# Mutating a minibinder against GroES

The starting design is an 84-residue minibinder that rests its first helix on the target and runs a short strand, with its flanking loops, alongside the target's C-terminal strand. The target is the co-chaperonin GroES from Methylacidiphilum infernorum. Nothing here is measured in a lab: the structures and the effect of each mutation are computed predictions.

Target sequence: MVEPKIRPLGERVLVKLIEEQEVRKGGIIIPDTAKEKPQEATVIAVGPGKLDENGKRIPIEVKKGDKVLISKYGGTEVKIDGESFQILREDDILAIIEG

Starting binder sequence: SMEEEFRLIVETLRKLLRYIIENPGNRDIRVVEKLSPRQRKLVQKYVDELQEAKKKGEDLDEAAERIERKFRRELREVLEEENQ

In silico complex, binder last:
């Protein structure tokens, strides 16, 4: 994967969704029920963090390379050099997957 | 409002529990969603509890239902104290 030359602003994070194969869970594939399921993504770039009331940066808690869970419809798709990425806010990130 | 905050935090837990149920294997999950320190600690506690139930081979649907019930009671206490 070619890393894009994009630096997110503020509290924004650039991620690449990890494509999930549809897998039978109990023998049924139901795409519409999956929209509540969080989606896995890899962090590609992070912004500097938003400014607090005193003008100080609040650092983003995730970093490049982290595998994260996000709300499935929480980002805006962007295409960069023919590849699809998602721009989202740090608040759209639920958790880091470790292992 | 406190009721809306309650619903949003419960939805956070539900999403994480669903991920654990539907994904094979045992993965460590560190909650990073922007919540109060007490709220985040509570979410993490019950995410860890379902992970433990999964490692033990328990029925995860039953465990998640039990976990959500306990979580809802404790979350109300946390929110009531935070909104005093």
């Amino acid at each position: 994967m070619v890393e894009p030359k994009i630096r997110p602003l503020g509290e924004r994070v650039l991620v690449k969704l990890i494509e999930e194969q549809e897998v039978r869970k109990g023998g049924i594939i139901i795409p519409d029920t999956a929209k509540e399921k969080p989606q896995e993504a890899t962090v590609i770039a992070v912004g500097p963090g938003k400014l607090d009331e005193n003008g100080k940066r609040i650092p983003i808690e995730v970093k490049k390379g982290d595998k994260v869970l996000i709300s499935k419809y929480g980002g805006t798709e962007v295409k960069i050099d023919g590849e699809s990425f998602q721009i989202l806010r740090e608040d759209d990130i639920l958790a880091i997957i470790e292992g | 409002s406190m009721e809306e905050e309650f619903r949003l935090i419960v939805e956070t837990l539900r999403k994480l529990l669903r991920y654990i149920i539907e994904n094979p294997g045992n993965r460590d999950i560190r909650v990073v969603e922007k919540l109060s320190p007490r709220q985040r600690k509570l979410v993490q506690k019950y995410v860890d509890e379902l992970q433990e139930a999964k490692k033990k081979g328990e029925d995860l649907d039953e465990a998640a239902e039990r976990i959500e019930r306990k979580f809802r009671r404790e979350l109300r206490e946390v929110l009531e104290e935070e909104n005093q």

Binder residues D28, R30, V32 and E33 form backbone hydrogen bonds along target E98, I96 and L94. On the binder's first helix, K15 and L16 lean on target L94, while Y19 lies against target P38, E40, L69 and I97. Salt bridges surround this core, including one from R40, on the binder's second helix, to target E61.

## D to P at position 28

What does proline do in the loop before the binder's strand? The mutation is predicted to be beneficial and becomes the running best. Like aspartate, proline rests against target E98 and shares a backbone hydrogen bond with it. It may help by stiffening the loop or removing a negative charge beside E98. The gain comes despite binder K15 losing its hydrogen bond to target S71, and binder R27 its salt bridge to target E40.

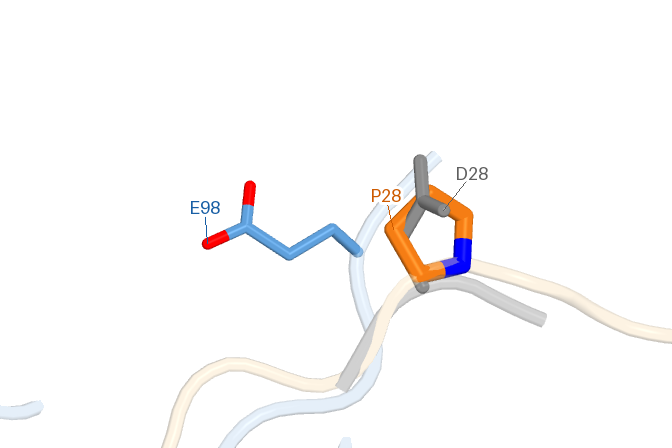
D to P at position 28 beside target E98, with the old side chain gray, the new one orange and the target blue. Throughout, dashed lines are the polar contacts of just the one model drawn; some don't hold up in repeat predictions, and the text doesn't count them.

## E to D at position 11 and E to A at position 33

What follows from shortening one acid in the first helix and removing another after the strand? Predicted affinity is higher, and both mutations join the running best. Position 11 has no lasting target contact in either form. Binder A33 keeps glutamate's backbone hydrogen bond and packing with target L94, so the long acidic side chain seems unnecessary. Neither mutation can be credited alone.

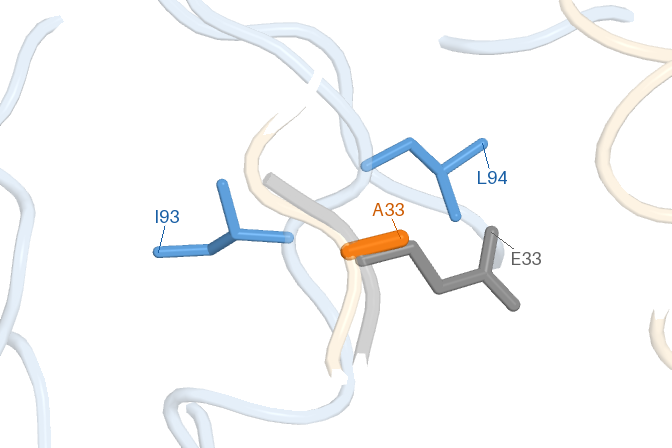
E to A at position 33, with target I93 and L94.

## R to M at position 18 and R to V at position 40

How does the binder fare when an arginine in each of its first two helices turns nonpolar? It ranks worse than the running best. Position 18 only grazes the target either way, but V40 gives up the salt bridge to target E61, a plausible cost. Binder L16 and R30 also lose their packing against target L94 and E98, respectively.

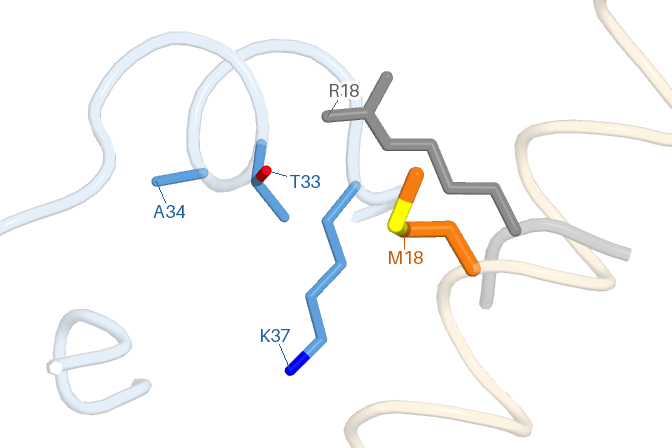
R to M at position 18, with target T33, A34 and K37.

## L to H at position 16

What happens when histidine replaces this leucine in the first helix? Predicted affinity is much lower. Histidine still lies against target L94 and even adds a hydrogen bond to its backbone. The spot probably favors a nonpolar side chain, and one new bond may not repay the cost of taking a polar ring out of water.

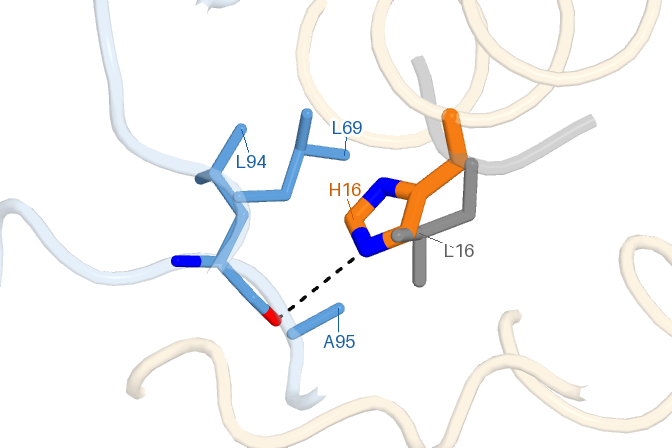
L to H at position 16, with target L69, L94 and A95.

## E to A at position 22

What is the effect of trimming this glutamate near the end of the first helix? The mutation is predicted to be neutral and is not kept. Both side chains only brush target K37, so there seems little to lose.

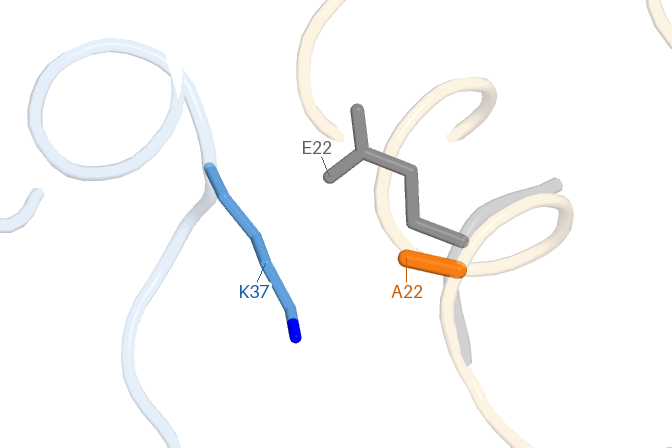
E to A at position 22, with target K37.

## K to Q at position 15

How does uncharged glutamine compare with lysine in the first helix? It ranks about level, and the running best stands. Glutamine retains the packing on target P38 and L94 and reaches target K72, hydrogen bonding to its backbone. Losses elsewhere may offset this: binder R27 no longer bonds to the backbone of target E98 and G99, and binder R30 stops packing against E98.

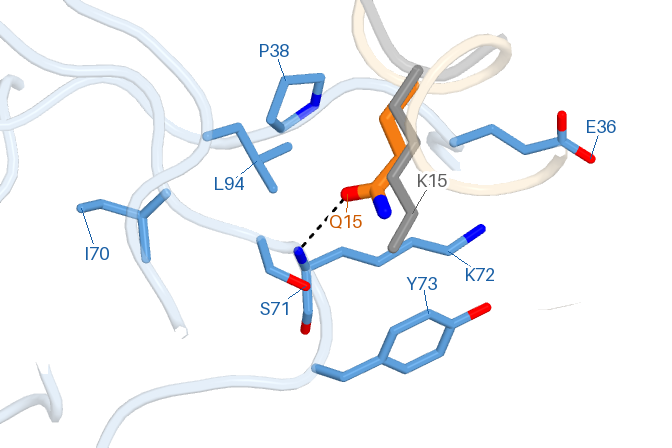
K to Q at position 15, with target P38, K72 and L94 among the residues drawn.

## I to S at position 29

What does a small polar residue do in the binder's strand? It is predicted to be strongly deleterious. Isoleucine and serine both merely skim target A95 and I96, so direct contact does not explain the drop. Binder R27 and R30, however, lose contacts at the target's C-terminus, suggesting that isoleucine helps hold this segment in place.

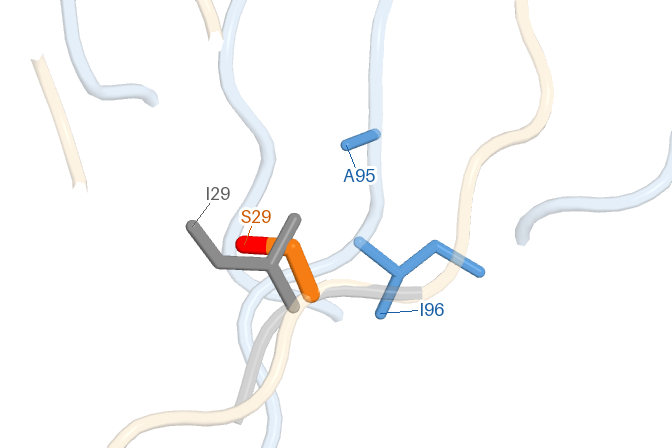
I to S at position 29, with target A95 and I96.

## K to Q at position 15 and K to R at position 55

What if glutamine at 15 comes with a conservative mutation in the second helix? Predicted affinity is essentially unchanged, and neither is carried forward. Binder Q15 again adds its hydrogen bond to the backbone of target K72, with no evident benefit. Neither residue at position 55 holds a target contact.

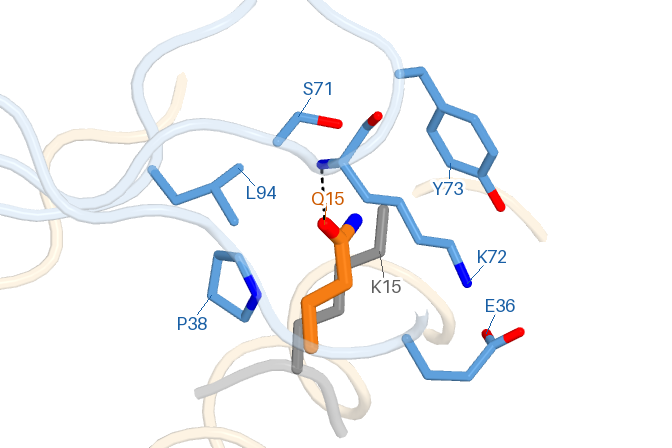
K to Q at position 15, near target residues including P38, S71, K72 and L94.

## K to Q at position 15 and R to K at position 27

And if the same glutamine is paired with lysine in the loop before the strand? This step is also predicted to be neutral. Binder Q15 reaches target K72 as before. Binder K27 stays against target I97 but lacks arginine's hydrogen bonds to the backbone of target E98 and G99, as well as its close approach to the like-charged target K67.

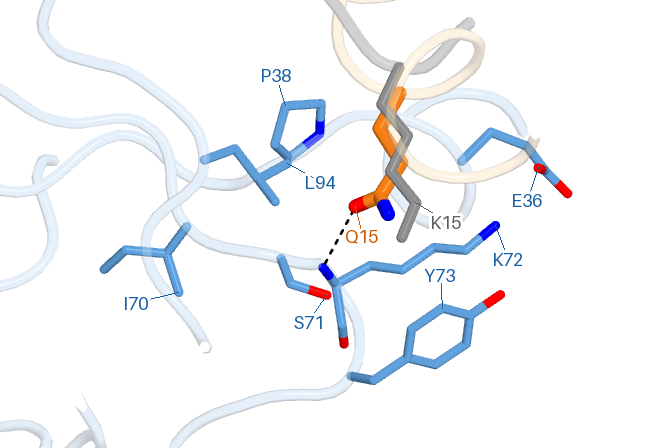
K to Q at position 15, with target residues including P38, I70, K72 and L94.

## Y to K at position 19 and P to V at position 28

What comes of putting lysine in the first helix and valine in the loop? The variant ranks far worse. Binder K19 trades tyrosine's hydrogen bond to target E40 for a salt bridge, and still touches target P38 and L69, but no longer covers I97. Binder V28 keeps proline's contacts with target E98, while binder R27 shifts from the target's C-terminal backbone to E40. Losing the aromatic ring, loosening the loop, or both could be responsible.

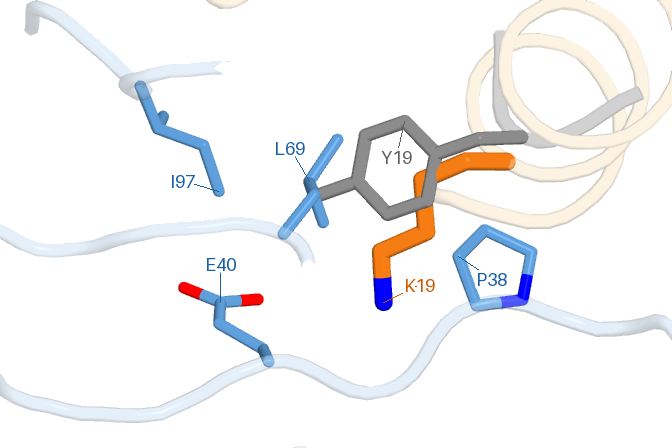
Y to K at position 19, with target P38, E40, L69 and I97.

## R to F at position 18 and R to E at position 30

How do an aromatic ring in the first helix and a charge reversal in the strand combine? Predicted affinity is lower. Binder F18 settles against target T33, A34 and K37, where arginine hardly reaches. Binder E30 keeps the backbone hydrogen bond to target I96 but loses the salt bridge to target E98. That loss may matter, though this step cannot separate the two mutations.

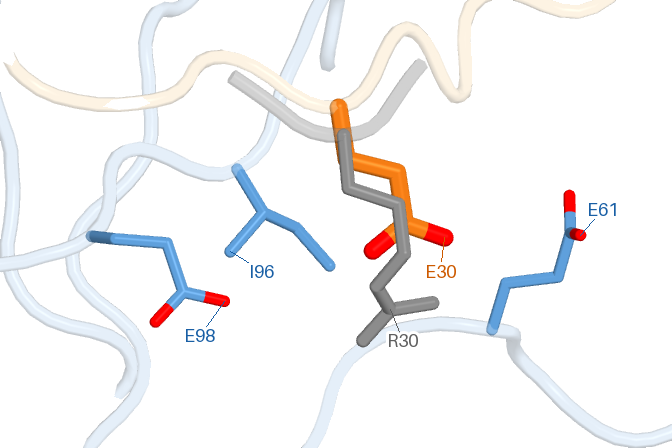
R to E at position 30, with target E61, I96 and E98.

## R to Y at position 27

How does the loop respond to tyrosine in place of arginine? The variant ranks alongside the running best and is not kept. Tyrosine lies against target I97 and G99, without arginine's hydrogen bonds to the target backbone. Removing a positive charge near target K67 may compensate.

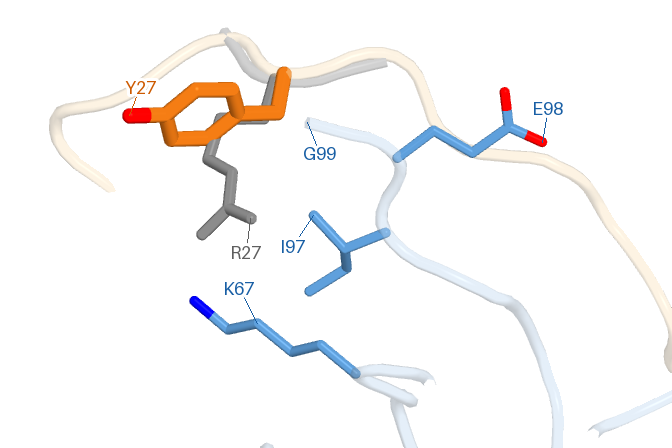
R to Y at position 27, with target K67, I97, E98 and G99.

## Y to W at position 19 and R to A at position 30

What happens with a larger ring in the first helix and a smaller side chain in the strand? The pair is predicted to be severely deleterious. The variant cannot be placed reliably on the target, so its contacts are unknown. Tryptophan may fit poorly where tyrosine sits, and alanine cannot form a salt bridge with target E98, but both explanations are guesses.

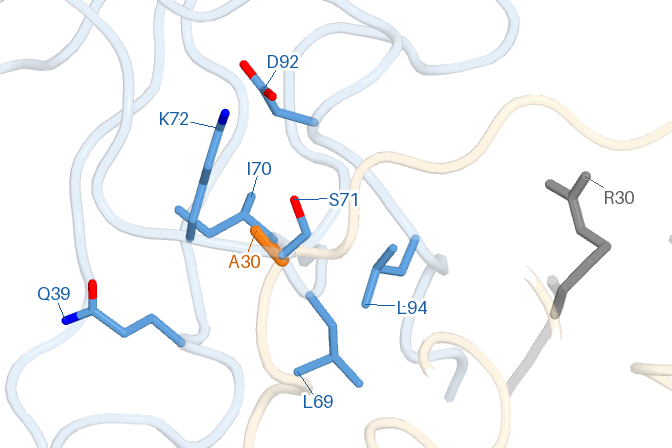
R to A at position 30, with the variant laid onto the earlier design's pose and target residues including L69, S71 and L94.

## R to L at position 27

What does leucine do at this loop position? Predicted affinity stays about the same, so arginine remains. Leucine keeps the contact with target I97 without hydrogen bonding to the target backbone, and binder I29 now meets I97 too. Contact with I97 is the feature shared by every residue tried at 27.

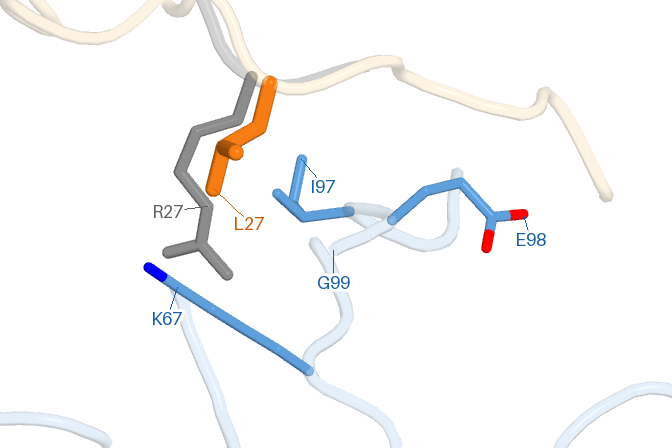
R to L at position 27, with target K67, I97, E98 and G99.

## A to L at position 33

What is the effect of more nonpolar bulk just after the strand? The design ranks worse. Leucine makes the same backbone hydrogen bond and packing with target L94, so local contacts do not explain it; farther off, binder R27 loses its bond to target E98. Together with the earlier glutamate, the result suggests that a small side chain suits position 33.

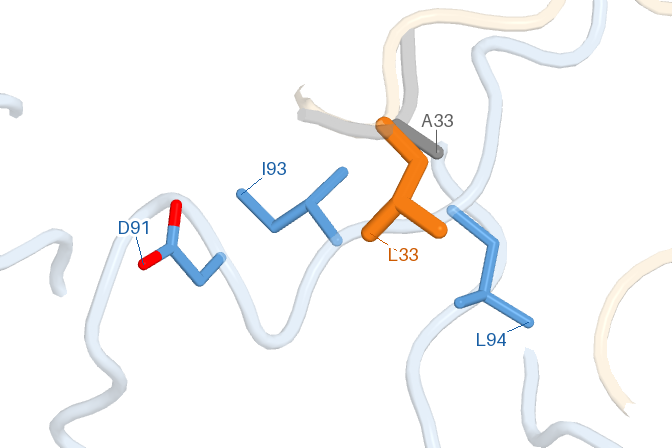
A to L at position 33, with target D91, I93 and L94.

## R to E at position 30

What does the strand's charge reversal do on its own? It is predicted to be deleterious. The backbone hydrogen bond to target I96 survives, but the salt bridge with target E98 gives way to two neighboring negative charges, a likely source of repulsion. Binder R27 also loses its hydrogen bonds to target E98 and G99.

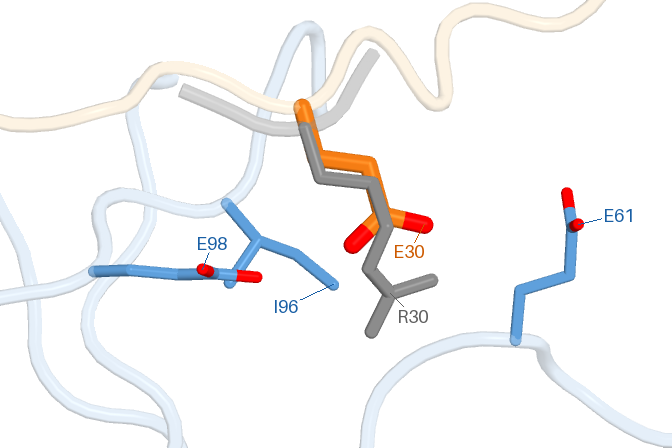
R to E at position 30, shown with target E61, I96 and E98.

## R to T at position 40

How does threonine compare with arginine in the second helix? Predicted affinity is lower. The short, uncharged side chain loses the salt bridge to target E61 and finds no lasting contact in its place. With no accompanying mutation, this step points to that charge pair as a contributor.

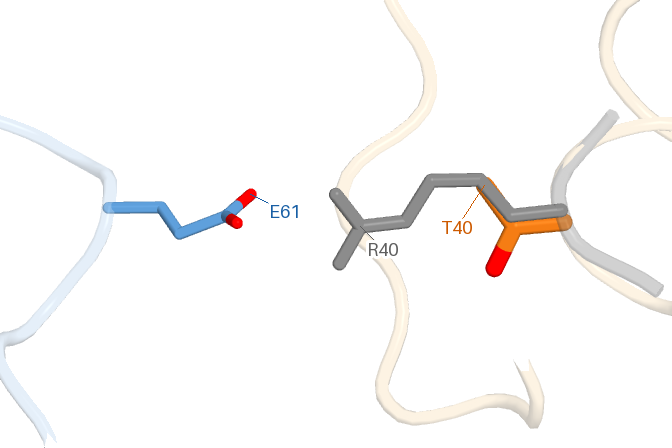
R to T at position 40, with target E61.

## I to E at position 29

What happens when an acid replaces the strand's isoleucine? The variant ranks far worse. Binder E29 gains a backbone hydrogen bond with target I96 but presses against the like-charged target E98. The adjoining binder loop appears to shift, as N26 takes over from R27 against target I97. Repulsion may contribute, but since serine also fares badly, losing the nonpolar side chain is the likelier common cause.

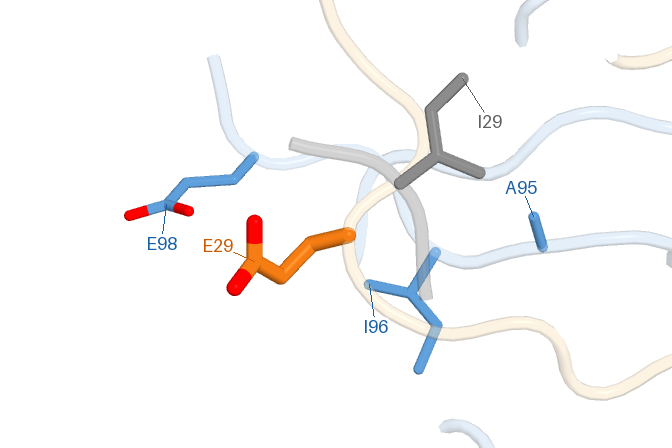
I to E at position 29, with target A95, I96 and E98.

## E to K at position 22 and R to M at position 40

What follows from a charge reversal in the first helix and methionine in the second? The combination is predicted to be deleterious. Binder K22 rests against target K37, which glutamate only brushes, and binder M40 loses the salt bridge to target E61. Either could contribute, although the result matches the other replacements of R40.

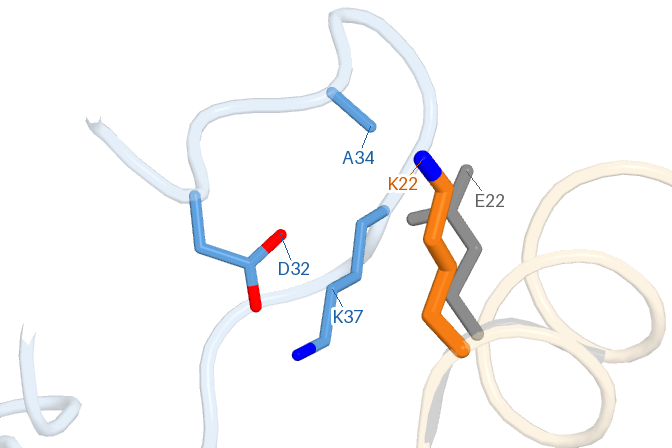
E to K at position 22, with target D32, A34 and K37.

## The resulting design

The overall best carries E to D at position 11, D to P at position 28 and E to A at position 33. It ranks far better than the starting design, and its interface is predicted with confidence.

Final binder sequence: SMEEEFRLIVDTLRKLLRYIIENPGNRPIRVVAKLSPRQRKLVQKYVDELQEAKKKGEDLDEAAERIERKFRRELREVLEEENQ

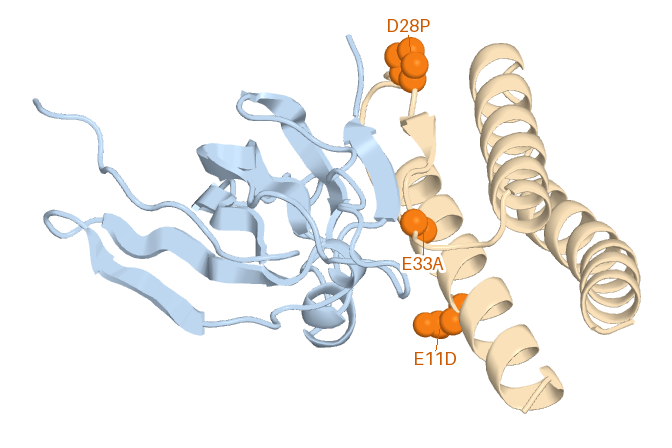
The whole final complex, with the target pale blue, the binder pale orange and the side chains that differ from the start as orange spheres.

## What this target wants from a binder

The predictions favor a binder whose positions 28, 30, 32 and 33 pair backbone to backbone with target E98, I96 and L94. Within that binder segment, they prefer proline at 28, nonpolar isoleucine at 29 despite its scant target contact, and a small residue at 33.

From the first helix, they favor leucine at 16 against target L94 and probably tyrosine at 19 across target P38, E40, L69 and I97, though Y19 is never mutated alone. Arginines at binder positions 30 and 40 complement target E98 and E61. Binder V32 adds packing and binder K34 pairs with target E90, but neither is tested.

Binder positions 15 and 27 tolerate the replacements tried, and 22 accepts alanine. The predictions argue against polar residues at 16 or 29, bulk at 33, an acid at 30 and loss of the positive charge at 40.